A nanobody against the helical face of AlkB

An arginine projects from a helix of AlkB, the alpha-ketoglutarate-dependent dioxygenase of Gammaproteobacteria, offering a binder both a charge to pair with and a flat surface to cover. The nanobody variants compared here began from a design modelled across this helix, a second helix and the target's N-terminal segment. All structures and binding outcomes were computed, not measured.

Target sequence: MSQKDLFIFGDVPLQSVELIELEDGEILWVRHFYDEDMAQQLYSRLQEEIPWRQDSIRIAGKMVPIPRLQAWFGDPGMVYTYSGLTLDPQPWNDTLQHIKQQIEDYSDTHFNSLLANLYRDQQDSVGWHADNEPELGQNPVIASLSLGSERTFQLKHRQHPERKLDLDLQSGDLLIMKGALQHHWQHQIPKRRQPCKPRINLTFRRIIEAGQPNCDA

Starting nanobody: EVQLVESGGGLVQAGGSLRLSCAASGFSISDYSFDWYRQAPGKQRVVVASIYSDDFALYSNSVKGRFTISRDNAKNTVYLQMNSLKPEDTAVYYCAARHRNSYRLRGEYWGQGTQVTVSS

Predicted starting complex, target first:
């Protein structure tokens, strides 16, 4: 049985897979990779299991707390530096390992690390950035699973800001981002005016030697 | 040889019950998570239930409250208790096992499937 077959988790006659082709990159948007009931069960478990913490980063010479909570997981030795912050990985737990393996089967891609983010309410956010750190190499494949409240994921091209997308990510949605997307596009989760419930995002990555291709062979 | 063998399928009237077994040989299930998949004729394969190595269980909305996944490490077997069966539960059911600590793409095993047919 081929691992490249489209898997449908749960009773999802409404699952859709949308390929979004961008300049030098692509986004595969799998709606309801987990159905609403499975996504809620995973959300509730991960809310309690993950040791959420609020880190600080340097902005204009000052250390500023990030407007969200996060935790870093990965295989032994998968150290990640983010905005001047060095993160040592926590070991995988059963929930995260199971999710990782299901996403790996679906995407035919290996991941060795995970940044988990919790957006507690409408005031939590992440500003414009790309997943283009040296340890991710060239053309990284990034898998992003959303659980909990809907949030808008915005992308814009670095040199042509009129080229932009808004993706309203629902609970159980999976994005797979490939190609040179991280080298040419930025993304963010903006604050919202209207109140919202919390959202967990699981961003799976593969840490490699800097400068090497980081795409499926 | 490593093997997963599903059994317990068959023909049952709507409203009835069946218990599927997924028996493992060649490895111990204690460090594995398991998924039950089903595939109806002409449809894609879907996961209906999962159980982690620590017995945390997940269910799709179509089976929640009717199906129960469980494991017996001493018998090296995973079960799917299916109650209140409906004709739409008719499918081939497969079990799959994945190691909790795998750092590789390999470390998963699949069974051959067992047919469940629910008549109205």
């Amino acid at each position: 049985m081929s691992q490249k077959d489209l898997f449908i988790f749960g009773d999802v006659p409404l699952q859709s897979v949308e390929l979004i082709e961008l300049e030098d990159g692509e986004i595969l948007w799998v709606r309801h990779f987990y159905d609403e009931d499975m996504a809620q069960q995973l959300y509730s478990r991960l809310q309690e299991e993950i040791p959420w913490r609020q880190d600080s980063i340097r902005i204009a010479g000052k250390m500023v707390p990030i407007p969200r909570l996060q935790a870093w997981f990965g295989d032994p030795g998968m150290v990640y530096t983010y905005s001047g912050l060095t993160l040592d990985p926590q070991p995988w737990n059963d929930t995260l390992q199971h999710i990782k393996q299901q996403i790996e089967d679906y995407s035919d891609t290996h991941f060795n690390s995970l940044l988990a983010n919790l957006y507690r309410d409408q005031q939590d956010s992440v500003g414009w950035h790309a997943d283009n750190e040296p340890e991710l190499g060239q053309n990284p494949v990034i898998a992003s699973l959303s659980l909990g409240s809907e949030r808008t994921f915005q992308l814009k091209h670095r040199q042509h800001p009129e080229r932009k997308l808004d993706l309203d990510l629902q609970s159980g949605d999976l994005l797979i981002m490939k190609g040179a997307l991280q080298h040419h596009w930025q993304h963010q989760i903006p604050k919202r005016r209207q109140p919202c419930k919390p959202r967990i995002n699981l961003t799976f990555r593969r840490i490699i030697e800097a400068g090497q291709p980081n795409c499926d062979a | 040889e490593v093997q997963l063998v599903e059994s317990g399928g068959g023909l049952v009237q709507a409203g009835g019950s069946l218990r599927l077994s997924c028996a493992a040989s060649g490895f111990s299930i204690s460090d594995y998570s398991f998924d039950w998949y089903r595939q109806a004729p002409g449809k894609q394969r879907v996961v209906v239930a999962s159980i982690y190595s620590d017995d945390f269980a997940l269910y799709s909305n179509s089976v929640k409250g009717r199906f129960t996944i469980s494991r017996d490490n001493a018998k090296n077997t995973v079960y799917l208790q299916m109650n209140s069966l409906k004709p739409e539960d008719t499918a081939v059911y497969y079990c799959a096992a994945r190691h909790r600590n795998s750092y590789r793409l390999r470390g998963e095993y699949w069974g051959q499937g067992t047919q469940v047919t629910v008549s109205s």

Each variant was made from the baseline, the best design up to that point. Edited residues belong to the nanobody, and their contact partners to AlkB.

The first variant combined Asp35Thr, Phe56Arg, Leu58Gln and Ser102Gln. Asp35 had hydrogen-bonded to target His98, Phe56 had covered Arg45, Leu58 had rested against Met38, Gln41 and Leu42, and Ser102 had grazed the second helix. The set was judged likely to be highly detrimental to binding, and no reliable pose emerged. Placing arginine beside arginine may have contributed.

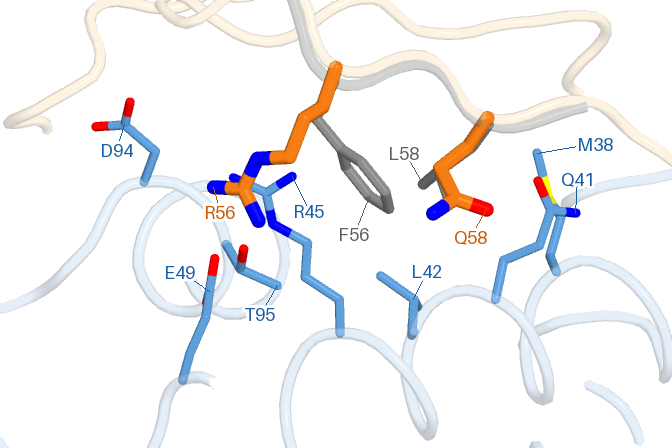
Leu58Gln and Phe56Arg on the baseline pose near target Met38, Leu42 and Arg45, with old side chains gray, new ones orange and target residues blue. Here and below, any dashes link polar atoms that lie close in one sampled model; the description keeps to bonds found in a majority of the models.

His99Thr changed a CDR3 residue whose backbone hydrogen-bonded to target Gln101. The predicted call was no real difference, and the baseline stayed. Threonine kept the bond, as suits a main-chain contact, although framework contacts with target Gly10 and Asp11 lapsed.

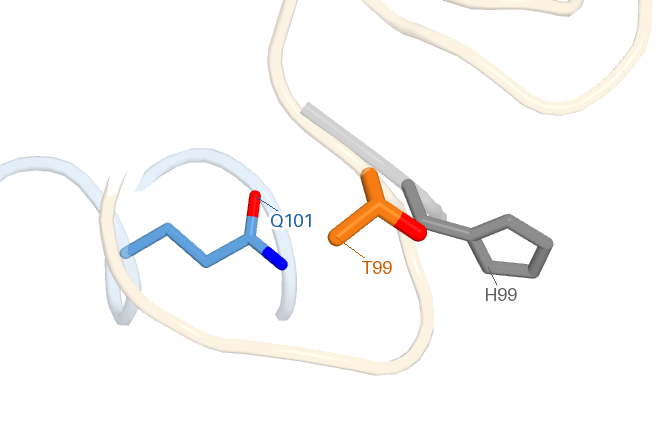
His99Thr beside target Gln101.

Ser53Asp, Phe56Ile, Tyr59Arg and Tyr103Thr came together. The old residues had, respectively, hydrogen-bonded to target Asp94, covered Arg45, made a backbone bond to Gln41 and leaned on Asp75. The modelled association was far weaker than the baseline's, with no dependable pose. Repulsion between the new aspartate and target Asp94 was one possible cause.

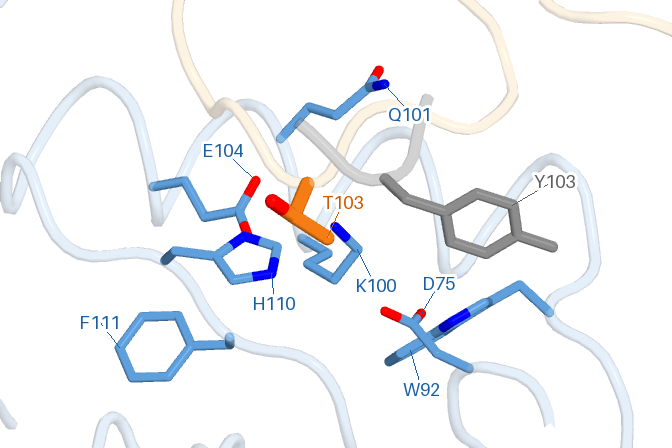
Tyr103Thr on the baseline pose near target Asp75, Trp92 and His110.

Tyr52Phe, Asp54Glu, Tyr59Phe and Glu108Asp followed. Tyr52 had lain against target Asp94, Thr95 and His98, Asp54 had formed a salt bridge with Arg45, Tyr59 had bonded to Gln41, and Glu108 had sat near Asp105. The computed consequence was greatly weakened binding. Although each edit was conservative, the nanobody could not be placed with confidence.

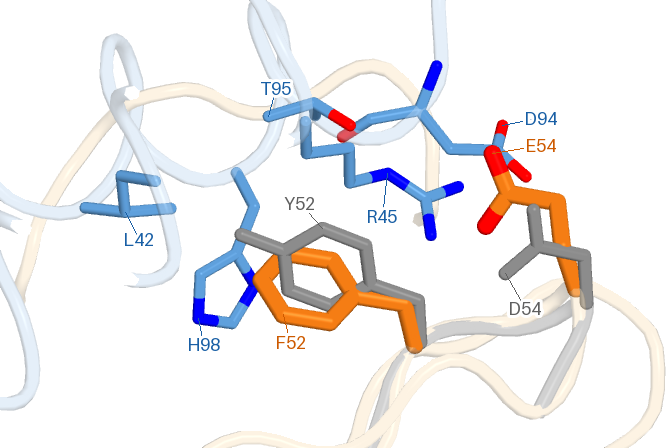
Tyr52Phe and Asp54Glu on the baseline pose near target Arg45, Asp94 and His98.

Asp35Ser, Leu58Ser, Arg100Tyr and Ser102Thr altered the bond to target His98, the packing around Leu42, a salt bridge to Asp94 and a glancing contact near Gln101. Predicted binding came out far weaker, without a settled pose. Losing nonpolar surface and a charge pair together was a plausible cause.

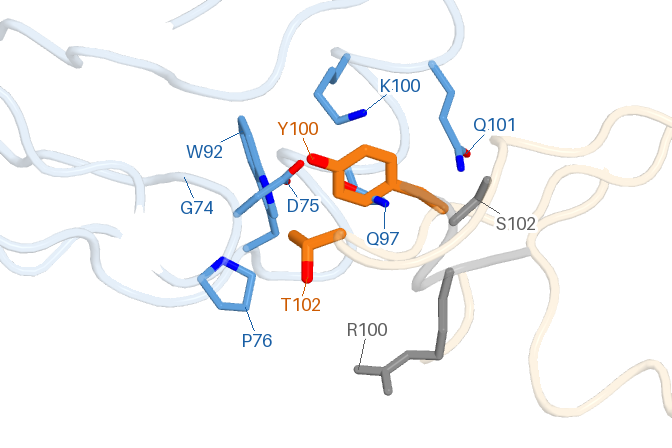
Arg100Tyr and Ser102Thr on the baseline pose near target Trp92, Gln97 and Gln101.

Ser50Ile replaced a CDR2 serine that only brushed target His98 and Gln102. It was judged likely to be detrimental to binding, and its pose was uncertain. A branched, nonpolar side chain may have crowded these polar neighbours.

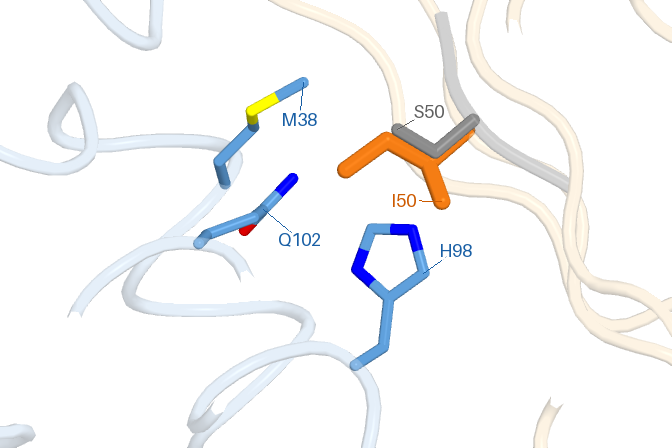
Ser50Ile near target Met38, His98 and Gln102.

Phe56Gln changed only the CDR2 ring lying on target Arg45. The predicted call was far worse, with no trustworthy pose. An aromatic face can lie along an arginine and attract its charge, a role that glutamine probably could not fill.

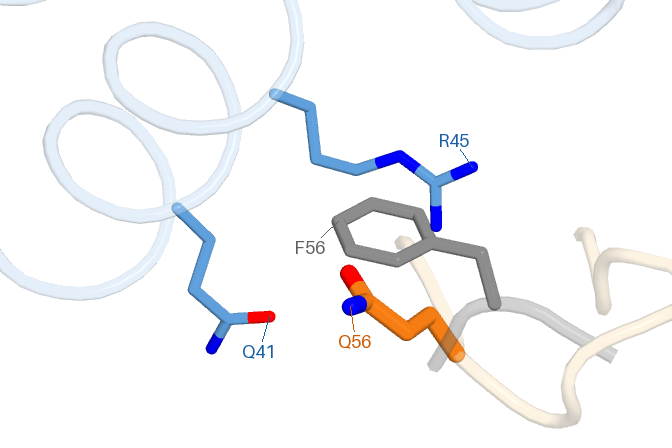
Phe56Gln beside target Gln41 and Arg45.

Asp35Leu, Ser53Thr, Asp54Phe and Leu105Tyr replaced the partners of target His98, Asp94, Arg45 and His110, respectively. This variant's modelled hold on AlkB was far weaker, and no clear arrangement emerged. Leucine and phenylalanine cannot make the aspartates' polar bonds, which perhaps explained part of the loss.

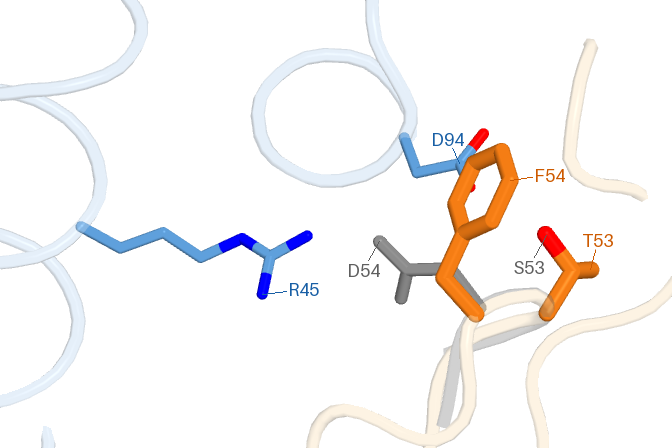
Asp54Phe and Ser53Thr on the baseline pose beside target Arg45 and Asp94.

Glu108Asp, now alone, shortened the CDR3 acid near target Asp105. The expected consequence was severely weakened binding, with no reliable pose. The shorter chain may have had less freedom to turn away from the like charge, though the contacts did not explain so large an effect.

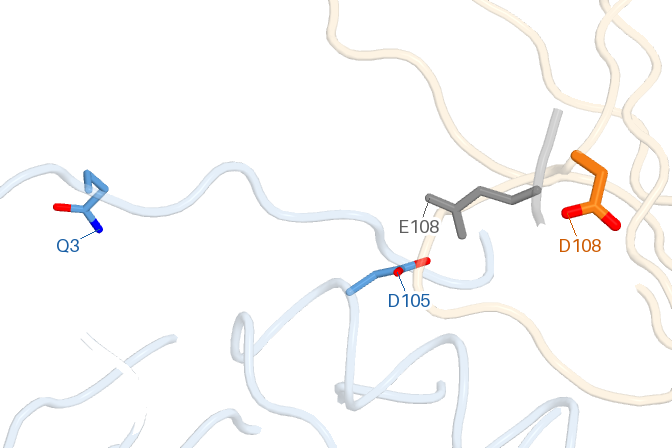
Glu108Asp near target Gln3 and Asp105.

Tyr52Thr, Phe56Gln, Arg98Lys and Leu105Val were combined. Arg98 had formed a salt bridge with target Asp105, while the others had lain against His98, Arg45 and His110. Computed binding came out far weaker, and the pose was unresolved. Phe56Gln, damaging by itself, could have sufficed.

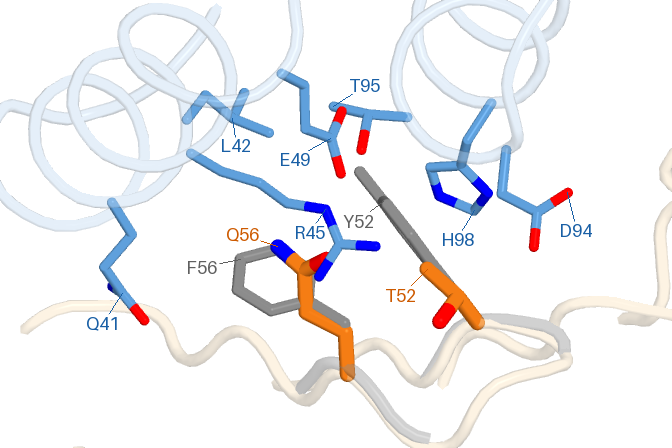
Tyr52Thr and Phe56Gln on the baseline pose near target Arg45, Thr95 and His98.

His99Glu put an acid at the position whose backbone bonded to target Gln101. It was judged likely to benefit binding and entered the baseline. The bond persisted, while some framework packing on target Ile8 and Gly10 disappeared. These contacts did not explain the gain.

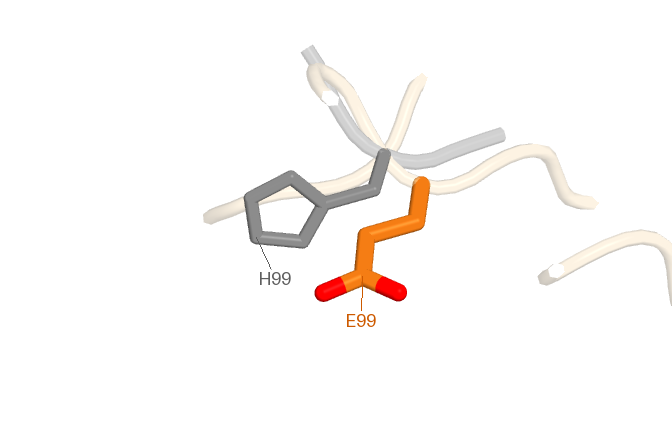
His99Glu, with no target residue near enough to draw.

Tyr59Thr replaced a CDR2 residue bonded through its backbone to target Gln41. The predicted call was far worse, with no secure placement. Because that bond needs no particular side chain, the ring may have served to hold the backbone in position.

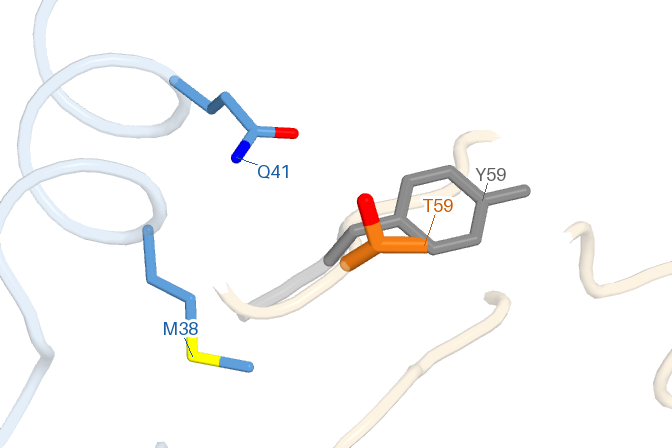
Tyr59Thr on the baseline pose near target Met38 and Gln41.

Arg106Gly removed a CDR3 side chain that had no consistent target partner. The modelled association was stronger, and the edit was carried forward with Glu99. Glycine merely grazed target Asp105, so the benefit may have come from letting the loop settle differently.

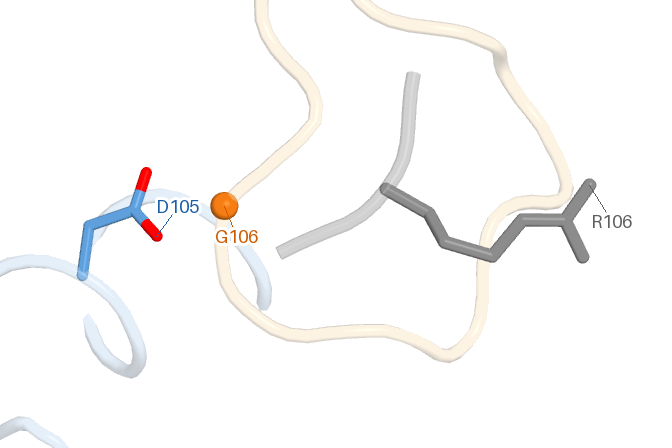
Arg106Gly near target Asp105, with the earlier nanobody laid onto the new pose.

Ser53Arg, Tyr59Phe, Asn101Ile and Ser102Tyr came next. Ser53 had bonded to target Asp94, Asn101 had skimmed Gln97, and Tyr59 and Ser102 had made backbone bonds to Gln41 and Gln101. The computed consequence was weakened binding. In an altered pose, Arg53 paired with target Asp105, Phe59 kept its bond, Ile101 brushed Asp105 and Tyr106, and Tyr102 had no lasting partner. The new salt bridge apparently did not repay the rearrangement.

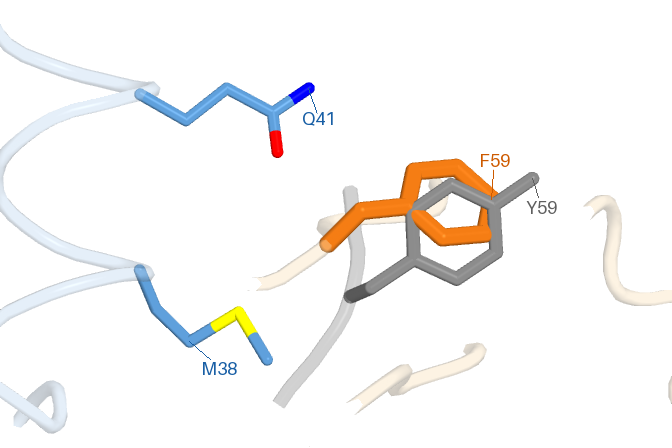
Tyr59Phe beside target Met38 and Gln41.

Phe56Gln, Leu58Tyr, Arg98Tyr and Ser102Tyr changed the cover on target Arg45, the packing around Leu42, the salt bridge to Asp105 and a partner of Gln101. Predicted binding came out far weaker, with no convincing pose. The presence of Phe56Gln left the other edits hard to judge.

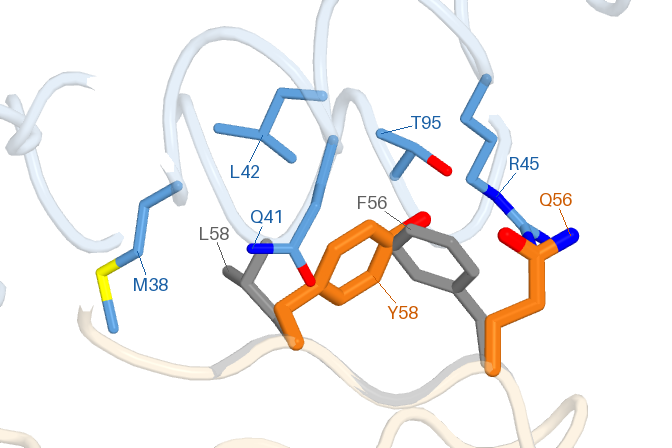
Leu58Tyr and Phe56Gln on the baseline pose near target Met38, Leu42 and Arg45.

Tyr52Leu, Glu99His, Arg100Lys and Glu108Gly were made together. Tyr52 had rested on target Asp94, Thr95 and His98, Glu99 had bonded to Gln101, Arg100 had engaged Asp94 and Gln97, and Glu108 had lain near Asp105. The set was judged likely to benefit binding and became the baseline. Leu52 kept the tyrosine's partners, and His99 and Lys100 kept backbone bonds to Gln101 and Gln97, although the salt bridge to Asp94 was lost. Gly108 grazed target Gln3, nanobody Trp110 gained packing there, and Leu58 parted from target Met38. Relief of repulsion at position 108 was a plausible contributor, but no edit was isolated.

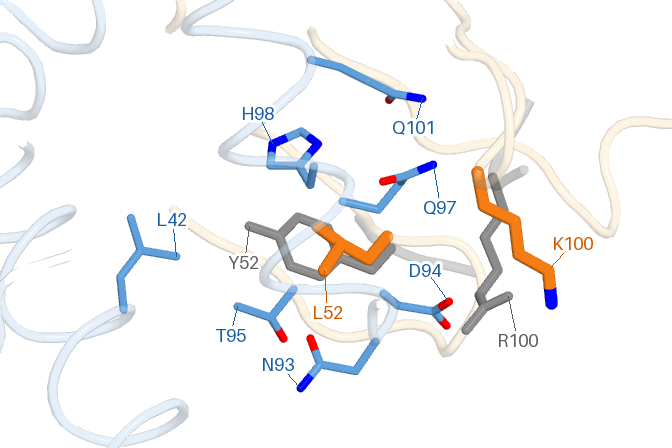
Tyr52Leu and Arg100Lys near target Asp94, Thr95, Gln97 and His98.

Leu58Asn put an amide in place of the leucine lying against target Gln41 and Leu42. The predicted call was far worse. The nanobody adopted another pose, with Asn58 against target Pro76, suggesting that the leucine's nonpolar contact had helped to locate it on the helix.

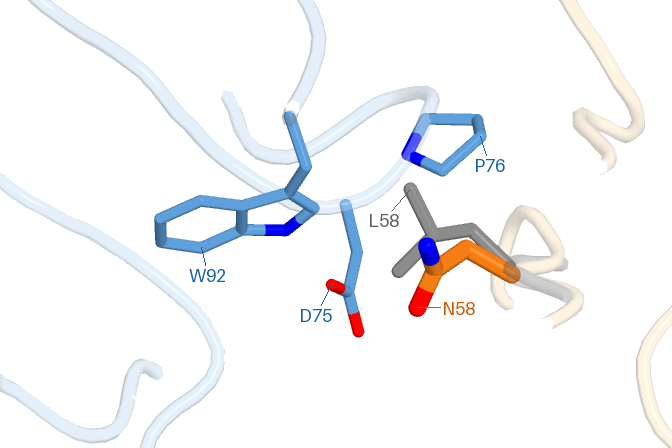
Leu58Asn near target Asp75, Pro76 and Trp92, with the earlier nanobody laid onto the new pose.

Asp35Glu lengthened the CDR1 acid, which by then hydrogen-bonded to target Gln102. The modelled association was about as strong as the baseline's, and the edit was not kept. Glu35 reached both His98 and Gln102, while nanobody Tyr37 shifted from target Leu6 to Phe7. The cost of ordering a longer side chain may have offset the added contact.

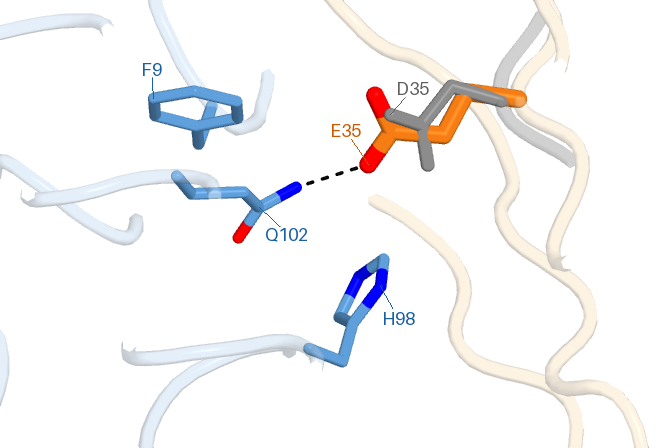
Asp35Glu near target Phe9, His98 and Gln102.

The best design overall carried Tyr52Leu, Arg100Lys, Arg106Gly and Glu108Gly, with histidine restored at position 99. Its predicted binding was far better than the start's, and its interface was modelled with confidence.

Final nanobody: EVQLVESGGGLVQAGGSLRLSCAASGFSISDYSFDWYRQAPGKQRVVVASILSDDFALYSNSVKGRFTISRDNAKNTVYLQMNSLKPEDTAVYYCAARHKNSYRLGGGYWGQGTQVTVSS

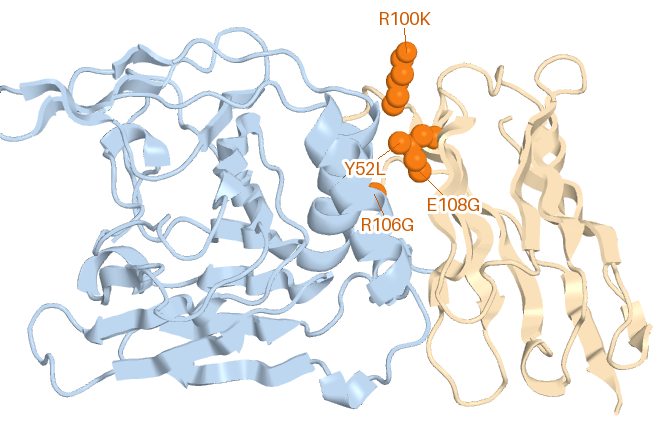
The final complex, with AlkB pale blue, the nanobody pale orange and side chains that differ from the start as orange spheres.

The predictions favored a CDR2 fitted closely to the helix bearing target Arg45: an aromatic ring at 56 and an aspartate at 54 for the arginine, leucine at 58 against Gln41 and Leu42, and tyrosine retained at 59. On the second helix, the favored design used leucine at 52 against His98, serine at 53 for Asp94, an acid at 35 for Gln102 and arginine at 98 for Asp105. CDR3 backbone bonds held target Gln97 and Gln101, while framework Val47 paired its backbone with target Ile8 and Gly10. The predictions also favored glycine at 106 and, within a group of edits, at 108. They disfavored polar amides at 56 or 58, threonine at 59, isoleucine's bulk at 50 and a short acid at 108 beside target Asp105.